# Designing a nanobody against a Photobacterium DUF3653 protein

The target was a DUF3653 domain-containing protein from Photobacterium, possibly a single domain of it: MLHESFVKLFWRHFDSINQAAAWFHVRPITIKRWLDGDIDVNPMAEKLLIIRARGYLPDDTRWMGFRVDEERCIIITPEGRVFSPKELDSWALRFD

The starting binder was this nanobody: EVQLVESGGGLVQAGGSLRLSCVASGITVSESAMAWYRQPPGNERDWVATIYKKITIYADSVKGRFTVSRDNAKNTLYLQMNSLEPEDTATYYCWDQFNGIWGQGTLVTVSS

Predicted starting complex, target first:
């Protein structure tokens, strides 16, 4: 992706250089160099950030519009309905 | 010693405007990624906006209403807040995303 697009996506998902370095398993100086454009972003790191931004859902059109909110631990449908893991798990009990 | 000091908070009516300032010492704001966060009463701290070099990024809830900027000569970060809503009521914090330093915050109250 373009450098500016990487920087924008990066700061949407990380609060600090140190948080990102821990997540990518690289040194903080490497993160700074990626953000400054001094070195090219590792293509695997770029892909990891995109997967994280997608909420770890498969790149499949049947998942289009679905989102995962990791902090609230919910899945959100394209229509905006929300479900917790506990709510999803209890569906089987409702149809016994 | 790195220090960030916010100011400009206060009481404002819905639809109004307010400009917050964050004066930095011990760092150079133009060399860092600087951010505004806010903490509504009884809630967690939420990201608002980031400025890094010429790139600005906004949370969806404030995009089009808030503008982050800086004055390098004054080593000061700004947040211009327009079209304020009661939901914007929070303590606003300046954050240095490279060095991990918080300011002490400035309270913004938006009344209906």
């Amino acid at each position: 992706m373009l450098h500016e697009s990487f920087v924008k996506l990066f700061w949407r998902h990380f609060d600090s250089i140190n948080q990102a370095a821990a997540w990518f398993h690289v040194r903080p100086i490497t993160i700074k160099r990626w953000l400054d454009g001094d070195i090219d972003v590792n293509p695997m790191a770029e892909k990891l950030l995109i997967i994280r931004a997608r909420g770890y859902l498969p790149d499949d059109t049947r998942w289009m519009g679905f989102r995962v909110d990791e902090e609230r631990c919910i899945i959100i449908t394209p229509e905006g309905r929300v479900f917790s893991p506990k709510e999803l798990d209890s569906w089987a009990l409702r149809f016994d | 010693e790195v220090q960030l000091v916010e100011s400009g908070g206060g009481l404002v009516q819905a639809g109004g405007s307010l400009r917050l300032s964050c004066v930095a010492s011990g760092i150079t704001v133009s060399e860092s990624a600087m951010a505004w966060y806010r903490q509504p009463p009884g809630n967690e701290r939420d990201w608002v906006a980031t400025i890094y070099k010429k790139i600005t990024i906004y949370a969806d809830s404030v995009k089009g209403r808030f503008t982050v900027s800086r004055d390098n000569a004054k080593n000061t970060l700004y947040l211009q807040m327009n079209s304020l809503e009661p939901e914007d009521t929070a303590t606003y914090y300046c954050w240095d995303q490279f060095n991990g330093i918080w300011g002490q915050g400035t309270l913004v109250t938006v009344s209906s």

Residues are numbered sequentially along each chain, not by an antibody scheme. The target site comprised the helical residues Glu4, Val7, Lys8, Trp11, Arg12, Ile17, Asn18, Gln19, Lys32, Leu35 and Asp36, plus the loop residues Asp15 and Ser16. All structures and outcomes here were model predictions, plausible but never checked by experiment.

Each variant was made from, and compared with, the best design so far, called the working design.

## 1. Positions 53 and 58

We begin with two binder substitutions in CDR2, lysine 53 to methionine and tyrosine 58 to histidine. Lys53 formed a salt bridge with target Asp36, while the backbone of Tyr58 hydrogen-bonded to target Arg12.

Predicted binding was much weaker, and no reliable pose emerged. Methionine cannot form a salt bridge, a plausible cause, although neither substitution was tested alone.

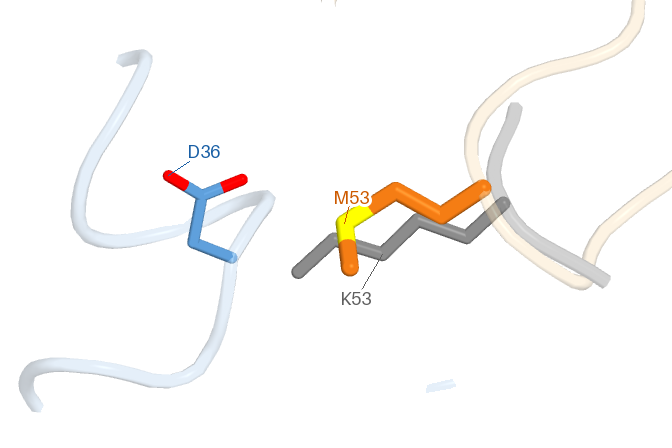
Lysine 53 to methionine, overlaid on the earlier pose near target Asp36, with the old side chain gray, the new one orange and target residues blue. In every panel, a dashed line is a polar contact in that particular model; only those that persist from model to model count as bonds in the text.

## 2. Position 98

In CDR3, phenylalanine 98 to tyrosine added a hydroxyl to a ring lying against target Trp11, Ile17 and Lys32.

The calculation was indifferent, so Phe98 stayed. Tyrosine lost the Lys32 contact but kept the others, and binder Tyr52 gained a hydrogen bond to the backbone of target Leu35. These changes may have offset each other.

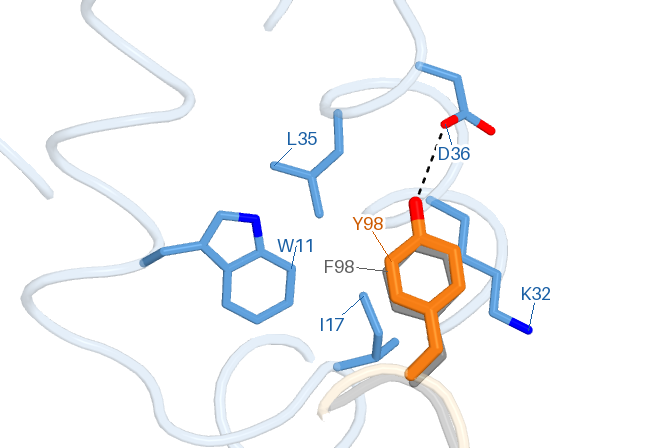
Phenylalanine 98 to tyrosine, with target Trp11, Ile17 and Lys32.

## 3. Position 97

Next door came glutamine 97 to glycine. The glutamine touched target Trp11 and Asp15 and hydrogen-bonded to the backbones of Asp15 and Ile17.

This was computed to be favorable and entered the working design. Glycine kept only the backbone bond to Ile17, but binder Tyr52 now reached target Trp11, and binder Trp95 packed against Asp15. Removing the side chain probably let the surfaces settle closer together.

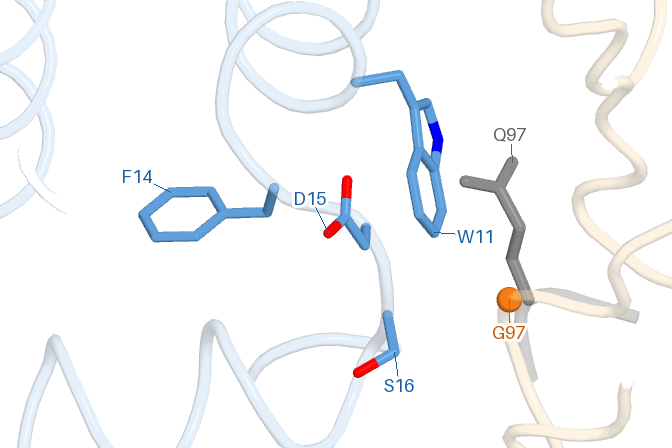
Glutamine 97 to glycine, with target Trp11, Asp15 and Ser16.

## 4. Position 100

Glycine 100 to glutamate placed a side chain at a CDR3 position with no lasting target contact.

Predicted binding was stronger, and Glu100 was carried forward. It hydrogen-bonded to target Ser16 and rested against Ser16 and Asn18. A carboxylate accepts hydrogen bonds well, which likely suited this polar patch.

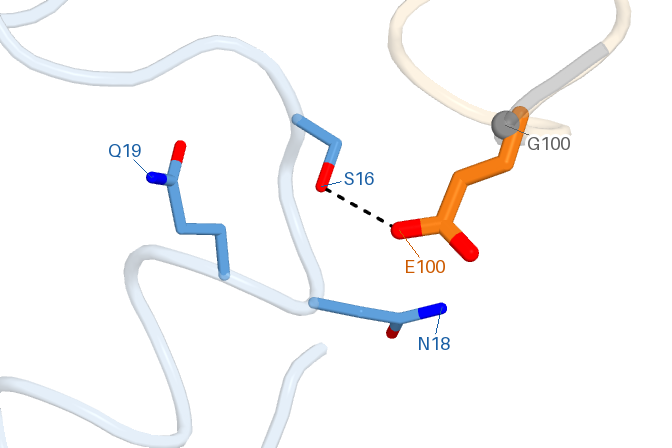
Glycine 100 to glutamate, with target Ser16, Asn18 and Gln19.

## 5. Position 57

Back in CDR2, isoleucine 57 to tyrosine replaced a side chain nestled against target Lys8, Trp11 and Arg12.

The calculation strongly disfavored it and could not place the binder with confidence. The ring may have been too large to fit against the helix.

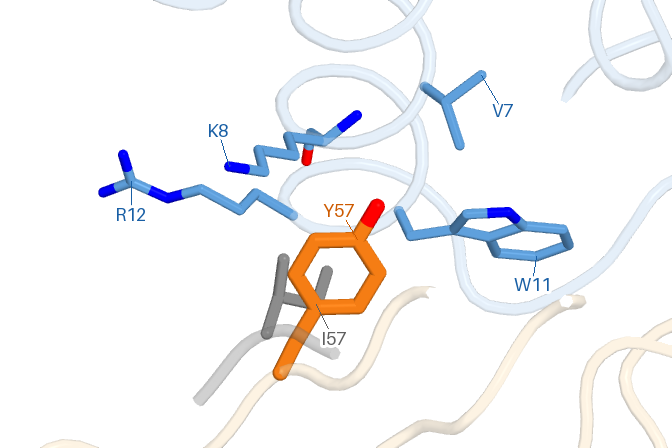
Isoleucine 57 to tyrosine, with target Lys8, Trp11 and Arg12.

## 6. Position 52

Tyrosine 52 to isoleucine altered a CDR2 residue that touched target Val7, Trp11 and Leu35 and hydrogen-bonded to Asp36.

The substitution was computed to be highly unfavorable, leaving no dependable pose. Isoleucine is hydrophobic, but presumably lacked the ring's reach, and it has no hydroxyl for Asp36.

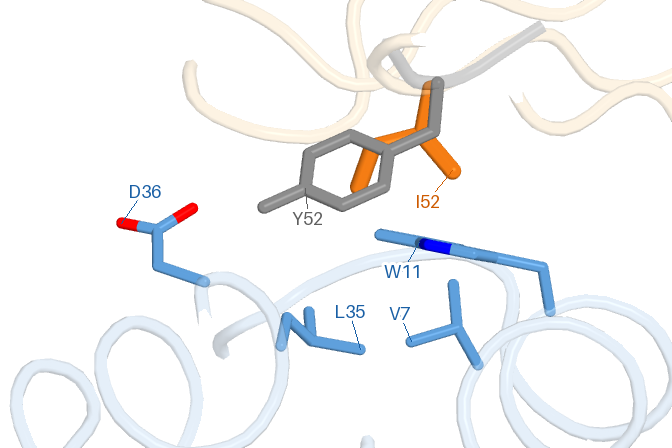
Tyrosine 52 to isoleucine, overlaid on the earlier pose, with target Val7, Trp11, Leu35 and Asp36.

## 7. Position 100

Glutamate 100 to aspartate shortened the binder side chain that met target Ser16 and Asn18.

Predicted binding was far weaker, with the pose unresolved. Since the charge was unchanged, reach may have mattered. Yet glycine had been tolerated here, so lost contacts alone could not explain so large an effect.

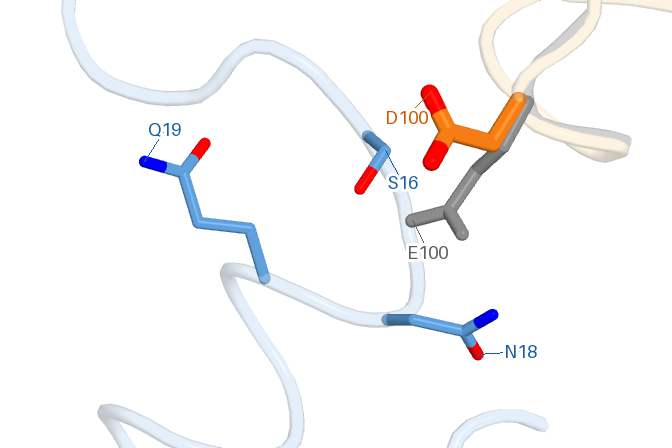
Glutamate 100 to aspartate, overlaid on the earlier pose, with target Ser16 and Asn18.

## 8. Position 52

Tyrosine 52 to arginine put a positive charge in place of the ring spanning target Val7, Trp11, Leu35 and Asp36.

This variant was heavily disfavored by the calculation and had no convincing pose. Arginine could in principle pair with Asp36, but its charge probably fitted poorly among the hydrophobic neighbors.

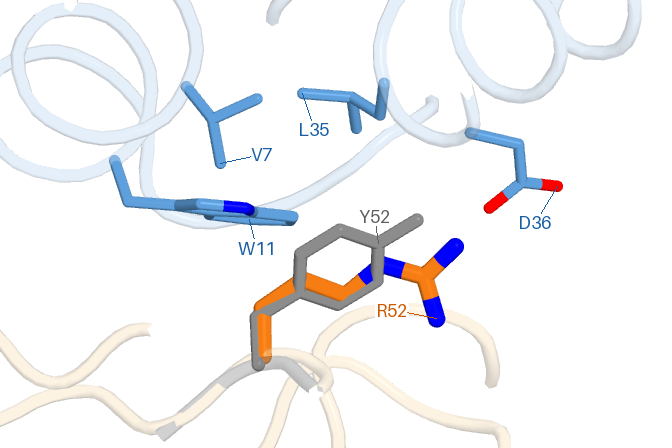
Tyrosine 52 to arginine, overlaid on the earlier pose, with target Val7, Trp11, Leu35 and Asp36.

## 9. Position 97

With glycine 97 to tyrosine, a ring appeared where the binder had made only a backbone hydrogen bond to target Ile17.

The computed effect was very unfavorable. Tyrosine packed against target Trp11 and Asp15, and binder Glu100 gained a hydrogen bond to Asn18, but the Ile17 bond disappeared. The bulk likely pushed the backbones apart.

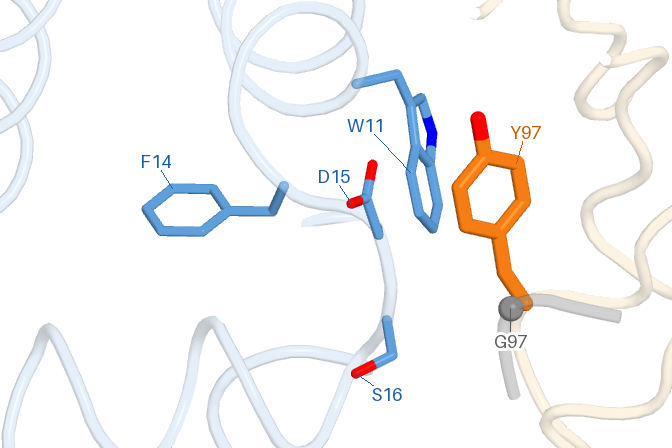
Glycine 97 to tyrosine, with target Trp11, Asp15 and Ser16.

## 10. Position 98

Phenylalanine 98 to glutamate exchanged the ring against target Trp11, Ile17 and Lys32 for an acid.

Predicted binding was essentially unchanged, and the working design kept Phe98. Glutamate lost Trp11, still touched Ile17 and formed a salt bridge with Lys32. Alongside shifts elsewhere, the charge pair apparently compensated for the lost packing.

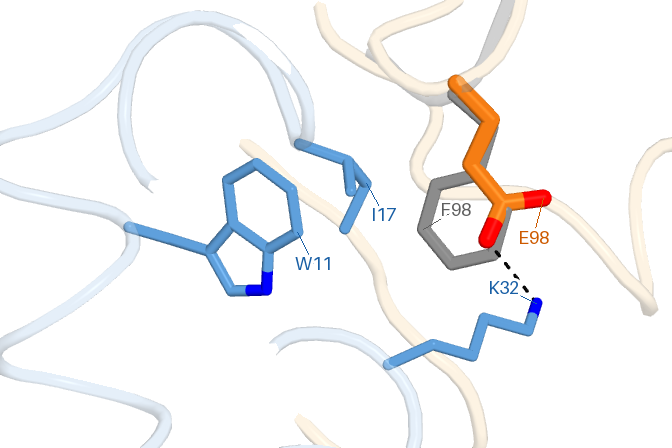
Phenylalanine 98 to glutamate, with target Trp11, Ile17 and Lys32.

## 11. Positions 97 and 100

This variant combined glycine 97 to leucine with glutamate 100 to aspartate. Gly97 bonded to the backbone of target Ile17, and Glu100 to Ser16.

The calculation disfavored the pair sharply, yielding no trustworthy pose. Asp100 had done that alone, so leucine's contribution could not be judged.

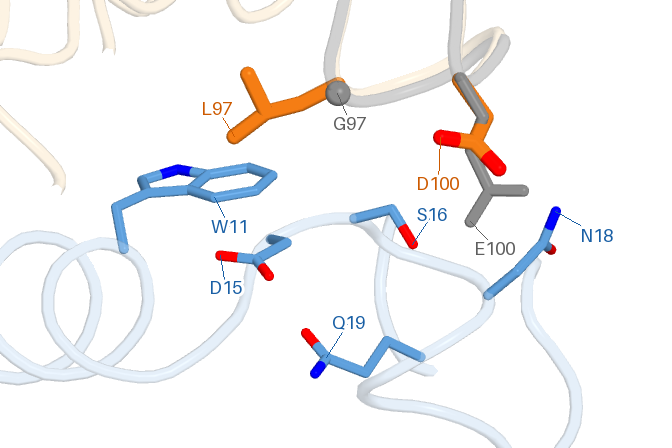
Glycine 97 to leucine and glutamate 100 to aspartate, with target Trp11, Asp15, Ser16 and Asn18.

## 12. Position 33

In CDR1, alanine 33 to leucine enlarged a methyl group resting on target Trp11.

Predicted binding became much weaker, and the model found no settled pose. Alanine probably already filled the space beside the tryptophan.

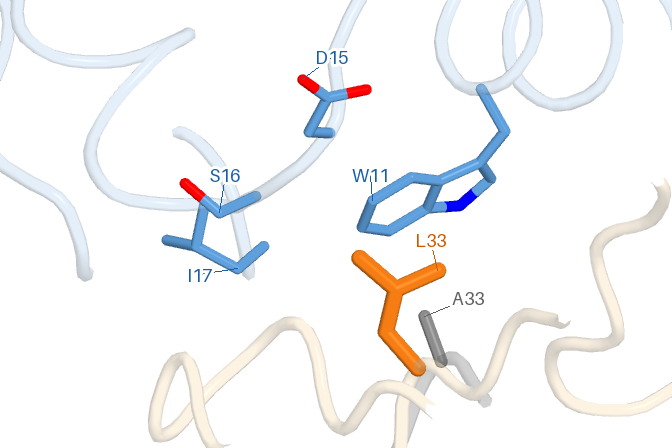
Alanine 33 to leucine, overlaid on the earlier pose, with target Trp11, Asp15 and Ile17.

## 13. Positions 57 and 97

Isoleucine 57 to aspartate came with glycine 97 to proline. Ile57 lay against target Lys8, Trp11 and Arg12, while Gly97 made its backbone bond to Ile17.

Together they were computed to be strongly unfavorable. Asp57 formed a salt bridge with Arg12, and Pro97 kept the Ile17 bond while touching target Trp11 and Ser16. However, binder residues 52 and 57 both lost Trp11. Poorer packing or a stiffened loop might have been responsible, but the substitutions could not be separated.

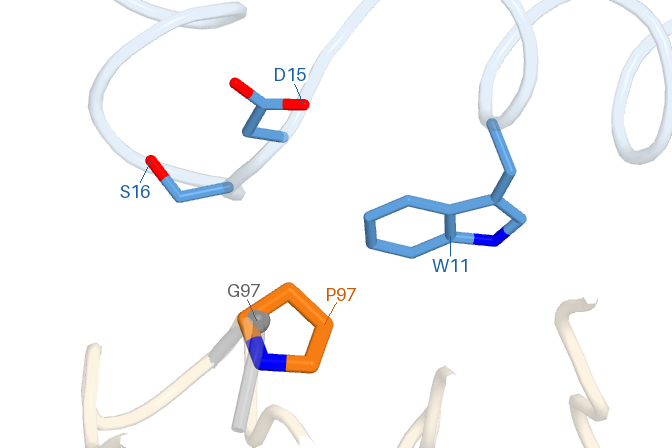
Glycine 97 to proline, with target Trp11, Asp15 and Ser16.

## 14. Positions 32 and 57

Here the binder received serine 32 to threonine and isoleucine 57 to valine. Ser32, in CDR1, had no persistent target contact, whereas Ile57 touched target Lys8, Trp11 and Arg12.

The calculation favored the pair, and both joined the working design. Thr32 stayed clear of the target, and Val57 kept Lys8 and Arg12 but lost Trp11. Binder Trp47 gained contact with Arg12 and Glu100 bonded to Asn18, while Tyr52 lost target Val7. Those gains had also appeared in unimproved variants, so the contacts offered no clear explanation, and neither substitution could be credited alone.

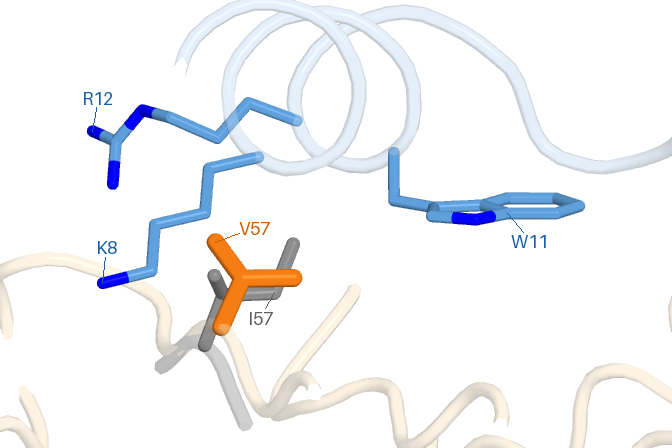
Isoleucine 57 to valine, with target Lys8, Trp11 and Arg12.

## 15. Positions 97 and 98

Glycine 97 to phenylalanine and phenylalanine 98 to tryptophan enlarged adjacent binder residues. Gly97 bonded to target Ile17, and Phe98 touched Trp11, Ile17 and Lys32.

Predicted binding was weaker. Phe97 kept the backbone bond and spread across target Phe10, Trp11 and Asp15 through Ile17, while Trp98 traded Trp11 for Leu35. Binder Tyr52 lost Leu35, and Ile55 lost target Glu4. The combined bulk may have displaced CDR2.

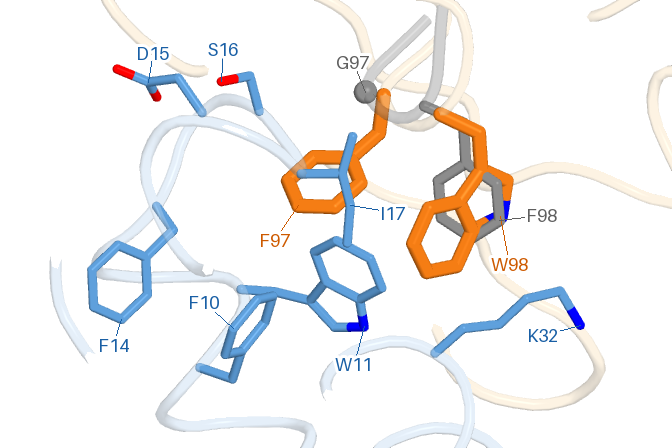
Glycine 97 to phenylalanine and phenylalanine 98 to tryptophan, with target Phe10, Trp11, Ile17 and Lys32.

## 16. Position 100

Glutamate 100 to leucine removed the binder carboxylate that hydrogen-bonded to target Ser16 and Asn18.

This was computed to be unfavorable. Leucine only grazed those residues, probably because a nonpolar side chain offered them no hydrogen bonds.

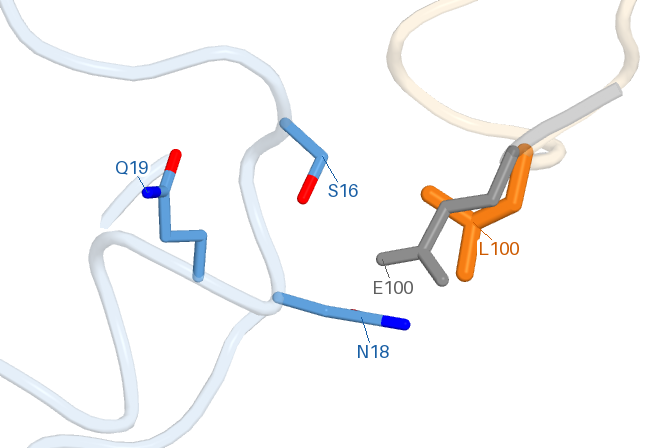
Glutamate 100 to leucine, with target Ser16 and Asn18.

## What this target wanted

The best design was variant 14, carrying Thr32, Val57, Gly97 and Glu100: EVQLVESGGGLVQAGGSLRLSCVASGITVSETAMAWYRQPPGNERDWVATIYKKITVYADSVKGRFTVSRDNAKNTLYLQMNSLEPEDTATYYCWDGFNEIWGQGTLVTVSS

Its predicted binding was much stronger than that of the starting nanobody, with moderate confidence in the modelled interface.

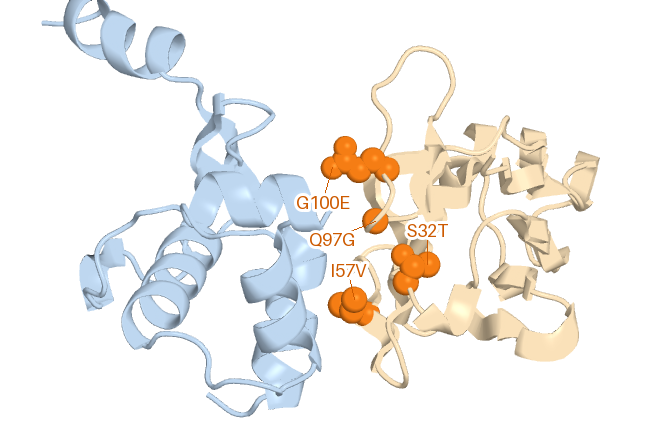
The final complex, with the target pale blue, the binder pale orange and side chains that differ from the start as orange spheres.

Around target Trp11, the predictions favored a close fit, with alanine at binder position 33, glycine at 97 and a compact aliphatic residue at 57. They favored Tyr52 for spanning target Leu35 and Asp36, and glutamate at 100 for reaching Ser16 and Asn18. Position 98 was more forgiving, accepting an aromatic ring or an acid paired with target Lys32.

The modelled interface also retained salt bridges from binder Lys53 to target Asp36 and from binder Asp60 to target Arg12, plus hydrogen bonds from binder Tyr37 and Trp95 to target Asp15, though none was tested alone. The predictions argued against bulk at 33, 57 or 97, against isoleucine or arginine at 52, and against aspartate or leucine at 100.